# Nanobody substitutions against ribosomal subunit interface protein

The target is ribosomal subunit interface protein.

Target sequence: MEVHVQYQKMKTSESLTQLLIKKLESLEQKYSWLIKANVLFKTENDKTGEGKICEIELSAPGPRIFAKSDTDDFEKSMSQTVEDLRRQLEKRQATFDTR

Starting nanobody, numbered sequentially rather than by an antibody scheme: EVQLVESGGGLVQPGGSLRLSCAASGRTLSKYPKAWYRQAPGKGRELVAGISRGGSTGYADSVKGRFTISRDNAKNTLYLQMNSLRPEDTAVYYCAAARRLVFINNKASYVRAAYWGQGTLVTVSS

This is the structural model for those sequences.
Amino acid sequence: MEVHVQYQKMKTSESLTQLLIKKLESLEQKYSWLIKANVLFKTENDKTGEGKICEIELSAPGPRIFAKSDTDDFEKSMSQTVEDLRRQLEKRQATFDTR
Amino acid sequence: EVQLVESGGGLVQPGGSLRLSCAASGRTLSKYPKAWYRQAPGKGRELVAGISRGGSTGYADSVKGRFTISRDNAKNTLYLQMNSLRPEDTAVYYCAAARRLVFINNKASYVRAAYWGQGTLVTVSS
């Protein structure tokens, strides 16, 4: 799986990137048909006291799979986003059996 | 196992061009992301350019717009076209096959290399 990471309105973070790669490798081990992950980390200023956003779009056979979380911590946002993707991947896996 | 052999290095004047080649053994080369690294004397290796299995490319800021990475899967060969060469481009250039290539802000920023070539020297001097 290709991994593309964008950092908007924030500095790049090696520790956050390494943790992201670990989580995406865990998904790839179970869903070896994943092609690409487009990841966005961005900061939104002071709307709700949150604004540490992680968006992930996965490319796979069929429609793309997308999740987003907006919390007060990037690691928390990333973890919630990955778990949302995992739930969606379970559904996508089931559709391969009906095709 | 993958074996990688670089060629095409040499002496060139500033503003000149060179094309580096990396010949790979076997058919498994197309299964791995590829990268070019360089190492100037007394310095560490730095990532120059990467190409993913799907063909996405990324470059270090220092070479963006001047260097182009490409591949020919039928010939199992990786290329680096280097244009507008500068004295600071002087280095030994290495071909690498990676287990993972990560792009950060559209730059090739992380490569977990599995296989390395022997290197080819590029000297840019008047």
């Amino acid at each position: 799986m290709e991994v593309h990471v964008q950092y908007q309105k924030m500095k790049t973070s090696e520790s956050l990137t390494q943790l992201l790669i670990k989580k995406l490798e865990s998904l790839e081990q179970k869903y070896s048909w994943l092609i690409k992950a487009n990841v966005l980390f961005k900061t939104e200023n002071d709307k709700t006291g949150e604004g540490k956003i992680c968006e992930i779009e996965l490319s796979a056979p069929g429609p793309r799979i997308f999740a987003k979380s907006d919390t007060d911590d990037f690691e928390k946002s990333m973890s919630q986003t990955v778990e949302d993707l995992r739930r969606q991947l379970e559904k996508r896996q089931a559709t391969f059996d009906t095709r | 196992e993958v074996q990688l052999v670089e060629s095409g290095g040499g002496l060139v004047q500033p503003g000149g061009s060179l094309r580096l080649s990396c010949a790979a053994s076997g058919r498994t080369l197309s299964k791995y992301p590829k990268a070019w690294y360089r190492q100037a004397p007394g310095k560490g290796r730095e990532l120059v350019a990467g190409i993913s299995r799907g063909g996405s490319t990324g470059y270090a800021d220092s070479v963006k717009g001047r260097f182009t990475i490409s591949r020919d899967n039928a010939k199992n060969t990786l290329y680096l076209q280097m244009n507008s060469l500068r004295p600071e481009d002087t280095a030994v250039y290495y071909c690498a096959a990676a287990r993972r290539l990560v792009f950060i802000n559209n730059k090739a920023s992380y490569v977990r290399a599995a296989y390395w070539g022997q290197g080819t020297l590029v000297t840019v001097s008047s």

Every structure and effect described here is a prediction, and none rests on a measurement.

## Variant 1

Problem: The starting nanobody is the first parent sequence. It has no reliable placement on the target, so its residues have no assignable contacts. What does Y110R, in the binder's CDR3 loop, do?

Solution: The substitution is predicted to be harmless but brings no gain, and it is not kept. With a positive charge in place of the aromatic ring, the placement remains uncertain.

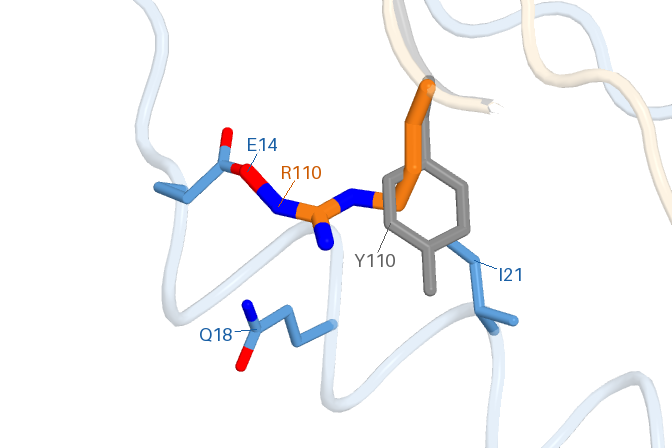
Binder substitution Y110R, with the old side chain in gray, the new one in orange and target E14, Q18 and I21 in blue. The close-ups each come from a single predicted structure, whose polar contacts are dashed; a bond that most other predictions lack is treated as absent in the text.

## Variant 2

Problem: S56N in the binder's CDR2 comes with A98N, I104V and A108L in CDR3, all at positions without established contacts. How does the combination fare?

Solution: Predicted binding is about the same, and the parent sequence stays. Binder V104 rests against target Y7, while N56, N98 and L108 find no consistent partner.

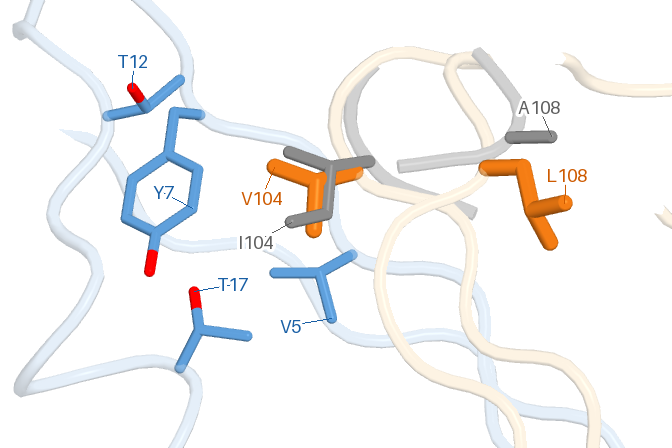
I104V and A108L, shown with target V5, Y7, T12 and T17.

## Variant 3

Problem: N105F replaces a small CDR3 amide, whose partners are unknown, with an aromatic ring. What follows?

Solution: This is predicted to diminish binding and is dropped. The binder still has no dependable position, so contacts cannot explain the loss.

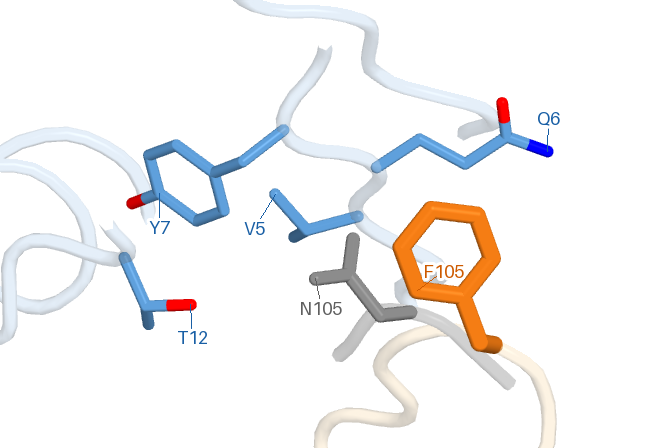
N105F, shown with target V5, Q6, Y7 and T12.

## Variant 4

Problem: S52A in CDR2 joins R100K, N105Y and N106L in CDR3. None of the original residues has defined contacts. What is the joint effect?

Solution: The set is predicted to be harmful and is discarded. The complex remains unresolved, and no single substitution can be blamed from this variant alone.

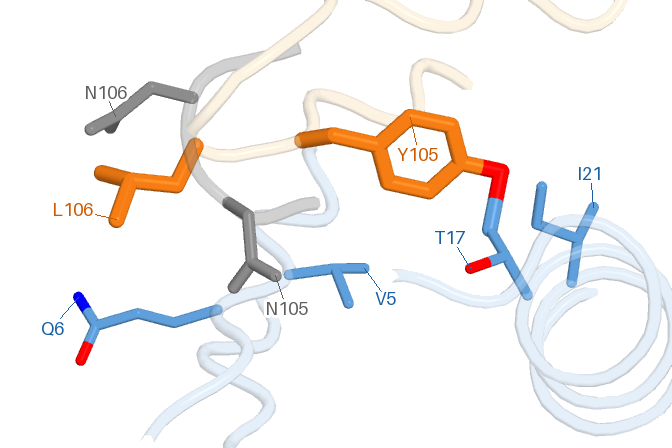
N105Y and N106L with target V5, Q6, T17 and I21, the old binder overlaid on the new pose.

## Variant 5

Problem: I104Y exchanges a branched CDR3 hydrocarbon, with no assigned partner, for a larger phenol ring. How does binding respond?

Solution: Tyrosine is predicted to diminish binding, so isoleucine stays. Its bulk may be unwelcome, though there is no trustworthy geometry to check this against.

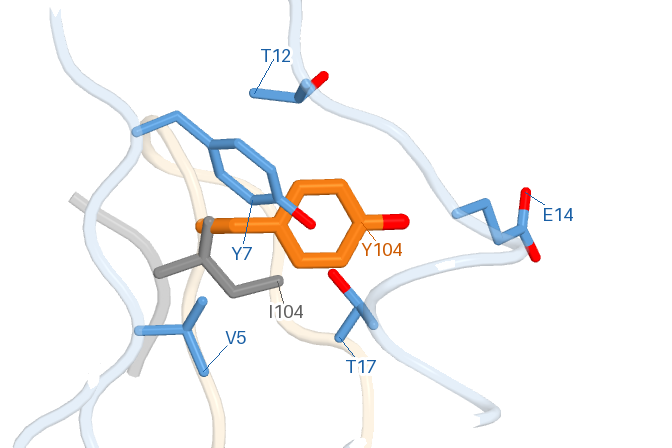
I104Y, shown with target V5, Y7, T12, E14 and T17.

## Variant 6

Problem: I104P replaces the same isoleucine with proline, whose ring restricts the backbone. What happens?

Solution: Proline is predicted to be harmless, without improving on the parent sequence, and is not adopted. Binder P104 lies against target strand residues V5 and Y7, suggesting that this patch accommodates a compact nonpolar side chain.

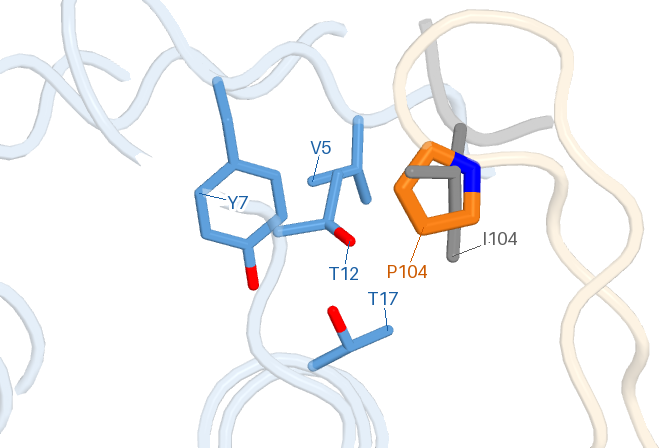
I104P, shown with target V5, Y7, T12 and T17.

## Variant 7

Problem: F103M trades a CDR3 aromatic ring of undetermined contacts for flexible methionine. What is the result?

Solution: The trade is predicted to be harmful, and F103 is retained. A flat, rigid ring may matter here, but no credible binding arrangement emerges to confirm it.

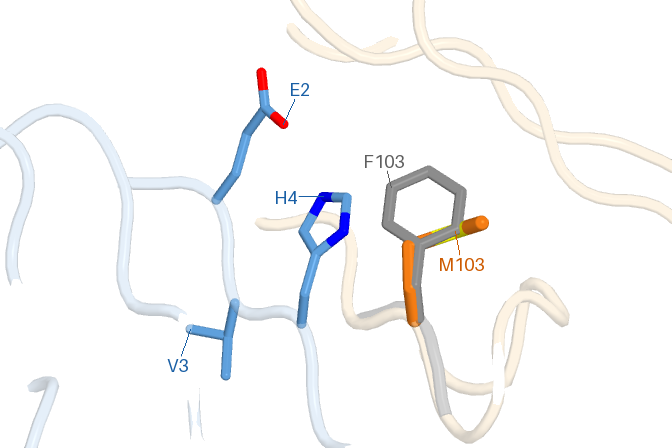
F103M, shown with target E2, V3 and H4.

## Variant 8

Problem: I104N puts a polar amide of similar size in place of the binder's still unplaced isoleucine. How does it compare?

Solution: Asparagine is predicted to diminish binding and is set aside. Its contacts are uncertain, but the contrast with proline suggests a preference for nonpolar character.

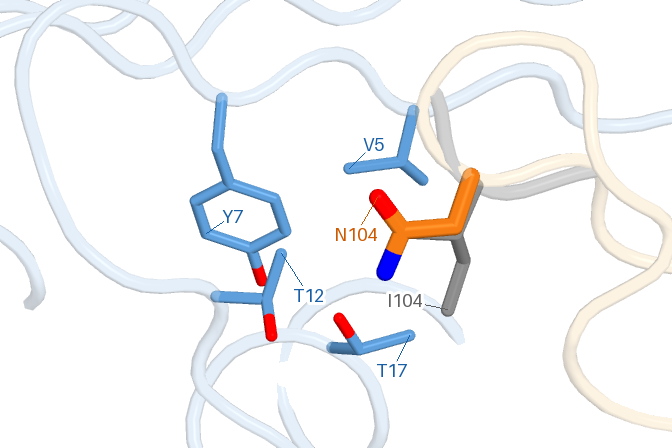
I104N, shown with target V5, Y7, T12 and T17.

## Variant 9

Problem: I104F keeps that CDR3 position hydrophobic while making it aromatic. What does this do?

Solution: It is predicted to be harmful, leaving the parent sequence unchanged. No reliable complex appears. Since phenylalanine and tyrosine both lose ground, ring size or shape is a likelier cause than tyrosine's hydroxyl.

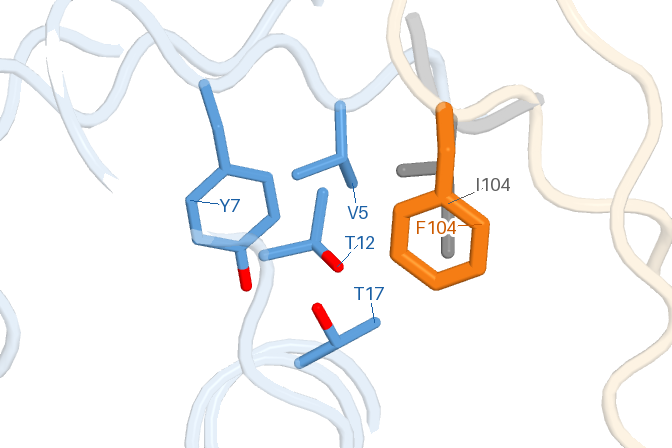
I104F, shown with target V5, Y7, T12 and T17.

## Variant 10

Problem: N105Y now comes alone, replacing a CDR3 asparagine without established partners. What is its effect?

Solution: On its own, N105Y is predicted to diminish binding and is rejected. The placement stays doubtful, although the agreement with N105F suggests that large rings suit this position poorly.

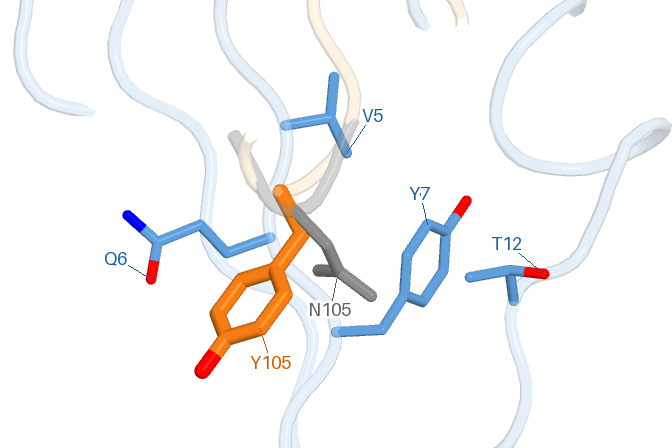
N105Y, shown with target V5, Q6, Y7 and T12.

## Variant 11

Problem: R100K, F103N, I104V and Y110M alter CDR3 residues whose contacts are undefined, keeping the charge while exchanging two aromatic side chains. What results?

Solution: Together they are predicted to be harmful, and none is kept. Losing F103 may contribute, given variant 7, but the uncertain structure cannot separate the effects.

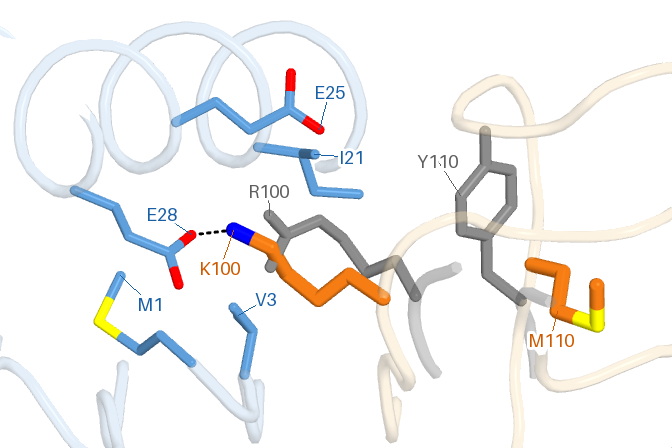
R100K and Y110M, shown with target M1, V3, I21, E25 and E28.

## Variant 12

Problem: N105P replaces the unplaced CDR3 asparagine with a cyclic residue. How does the binder fare?

Solution: Proline here is predicted to diminish binding, so N105 remains. There are no dependable contacts to interpret, but proline restricts the backbone and lacks its hydrogen-bonding NH, either of which could matter.

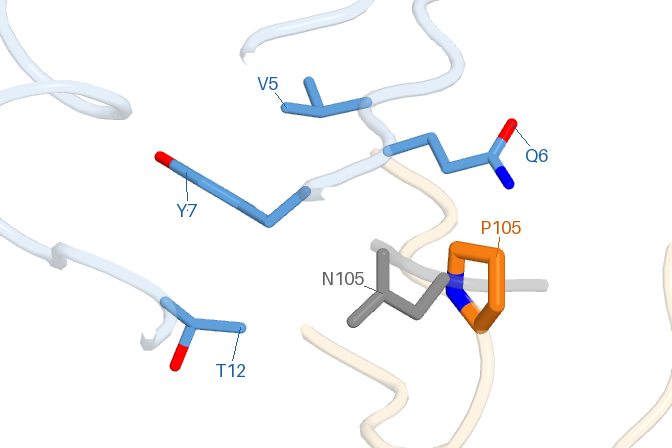
N105P, shown with target V5, Q6, Y7 and T12.

## Variant 13

Problem: A98L enlarges a nonpolar residue near the start of CDR3, where alanine has no assigned target partner. What follows?

Solution: Leucine is predicted to boost binding, and this variant becomes the parent sequence. The binder now has a definable interface, yet L98 makes no lasting contact with the target. Its contacts therefore do not explain the gain; it may act indirectly by supporting the shape of CDR3.

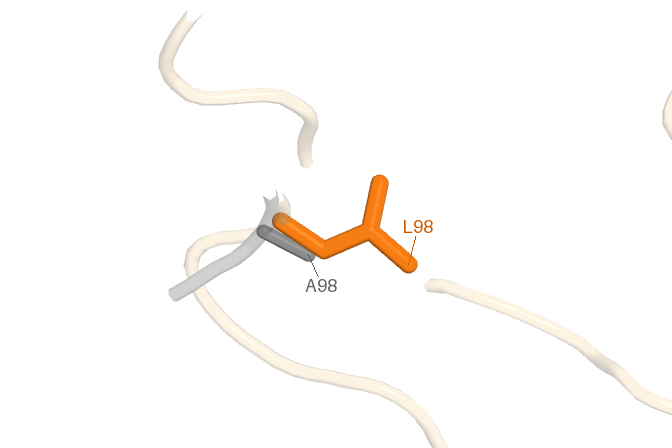
A98L, with no target residue near enough to draw.

## Variant 14

Problem: In the new parent sequence, CDR3 residue R100 forms salt bridges with target helix residues E25 and E28, leans on E25 and hydrogen-bonds to the backbone of target M1. What does R100I do?

Solution: It is predicted to be very harmful and is not kept. The binder loses its reliable placement. Isoleucine can supply neither the charge nor the side-chain hydrogen bond, on which this parent sequence probably depends.

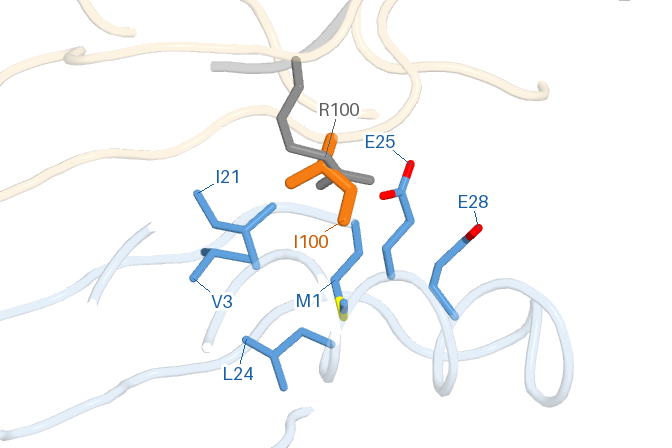
R100I, shown with target M1, V3, I21, L24, E25 and E28.

## Variant 15

Problem: R100I is combined with K31S in CDR1, S56N and N106G. Binder R100 has the contacts just described, K31 has no regular partner, S56 hydrogen-bonds to target E2, and N106 grazes target Q6. What is the outcome?

Solution: The group is predicted to diminish binding sharply and is discarded. Again the complex becomes uncertain. Losing arginine could be enough to account for this, and the other substitutions evidently fail to compensate.

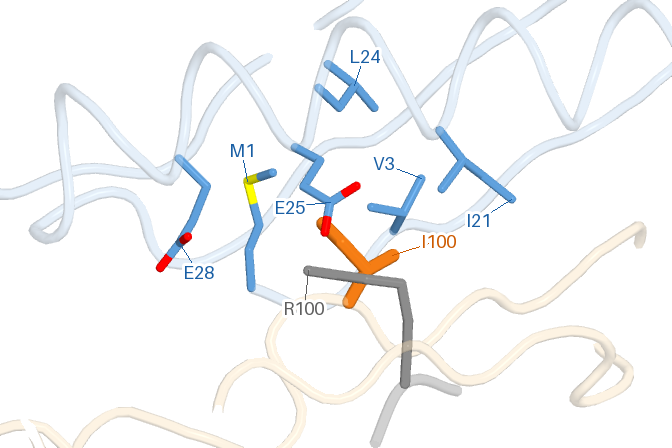
R100I within this combination, shown with target M1, V3, I21, L24, E25 and E28.

## Variant 16

Problem: CDR3 residue V102 touches both V3 on the target's strand and I21 on its helix. What happens when V102L adds a carbon?

Solution: In this parent sequence, leucine is predicted to be harmful, so valine stays. L102 keeps target V3 but loses I21, while binder F103 gains contact with target E2. The longer side chain may fit poorly between strand and helix as the loop currently sits.

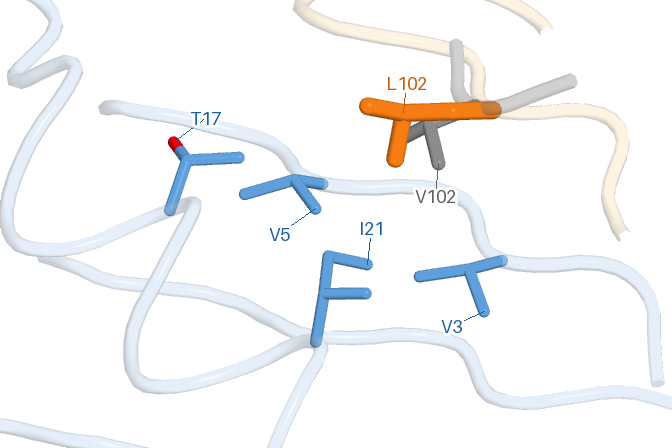
V102L, shown with target V3, V5, T17 and I21.

## Variant 17

Problem: R100I, I104V, N105D and A108L arrive together in CDR3. Beforehand, R100 engages target M1, E25 and E28, and I104 rests on target Y7. Binder N105 pairs backbone to backbone with target V5 and hydrogen-bonds to the backbone of Y7, while A108 has no persistent contact. How does the set fare?

Solution: The combination is predicted to be helpful, and all four substitutions enter the parent sequence. I100 lies against target M1, E25 and E28, and V104 touches target V5 as well as Y7. D105 keeps the asparagine's hydrogen bonds and adds one to target T12; L108 has no steady partner.

Binder R99 now forms a salt bridge with target E28, and both R99 and L101 make backbone hydrogen bonds with target M1. These neighbors may take over the anchoring role of R100, which would explain why isoleucine is accepted here but not in variants 14 and 15. No single substitution can claim the gain.

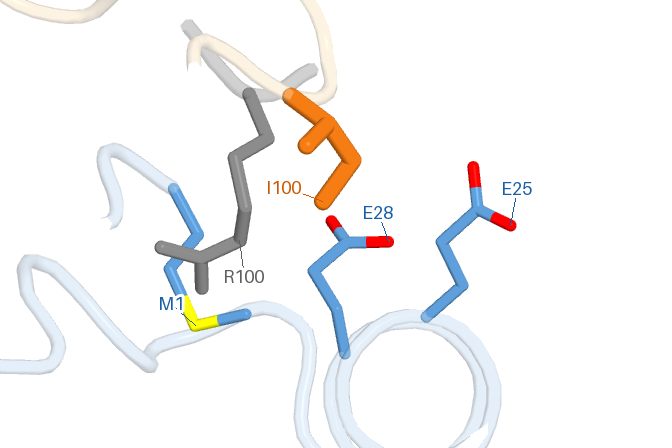
R100I with target M1, E25 and E28, the old binder overlaid on the new pose.

## Variant 18

Problem: In the updated parent sequence, binder V102 still contacts target V3 and I21. What does V102L do here?

Solution: It is predicted to boost binding greatly and is carried forward. L102 holds both V3 and I21, and binder I100 gains contacts with target V3, I21 and L24. Meanwhile, binder Y110 loses its contact with target I21 and its hydrogen bond to E25, and binder R112 loses its salt bridge to E25.

I100 and L102 appear to form a hydrophobic cluster between strand and helix that outweighs these losses. The contrast with variant 16 suggests that leucine needs the remodeled loop, plausibly I100 in particular.

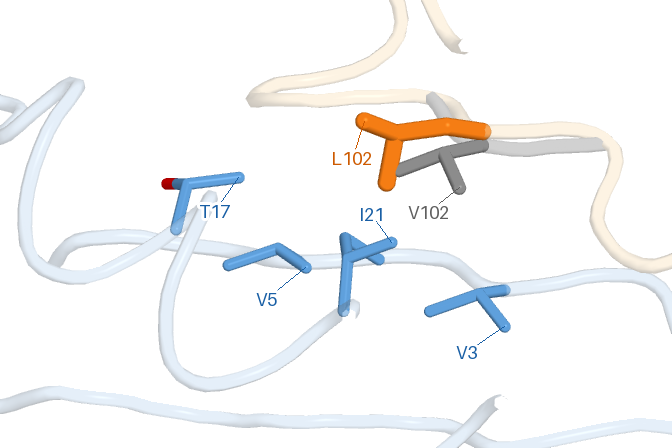
V102L in the updated binder, shown with target V3, V5, T17 and I21.

## Variant 19

Problem: K31D reverses the charge of a CDR1 residue that has no consistent target contact. What changes?

Solution: The reversal is predicted to be harmless, with no real benefit, and K31 stays. D31 also lacks a stable partner, so charge here probably matters little to the interface.

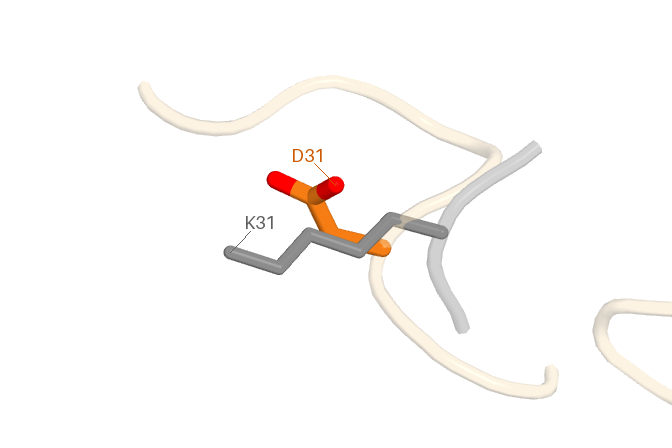
K31D, with no target residue near enough to draw.

## The final design and what the target favors

Variant 18 is the best design overall. It carries A98L, R100I, V102L, I104V, N105D and A108L, and is predicted to bind far better than the starting nanobody.

Final sequence: EVQLVESGGGLVQPGGSLRLSCAASGRTLSKYPKAWYRQAPGKGRELVAGISRGGSTGYADSVKGRFTISRDNAKNTLYLQMNSLRPEDTAVYYCAALRILLFVDNKLSYVRAAYWGQGTLVTVSS

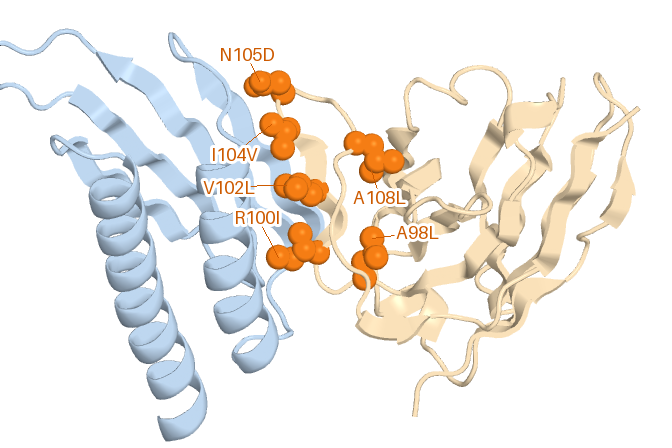
The whole final complex, with the target in pale blue, the binder in pale orange and side chains that differ from the start as orange spheres.

The predictions favor a CDR3 that pairs with the target's first strand through backbone hydrogen bonds: binder R99 with target M1, L101 with M1 and V3, F103 with V3 and V5, and D105 with V5. D105 also bonds to the backbone of target Y7.

Alongside this pairing, they favor branched hydrophobic side chains at binder positions 100 and 102, both covering target V3 and I21, with I100 also reaching L24 and E25. An aromatic F103 lies on target E2 and H4, and a compact nonpolar residue at 104 meets target Y7. Polar contacts complete the site: binder S52 hydrogen-bonds to target E2, and binder R99 forms a salt bridge with target E28 while touching Q29. Leucine at binder position 98 helps, apparently indirectly.

The predictions disfavor aromatic residues or asparagine at 104, aromatic residues or proline at 105, and methionine at 103. They also argue against introducing R100I or V102L alone into the earlier loop: each is predicted to diminish binding there, although both belong to the best design once their neighbors have changed.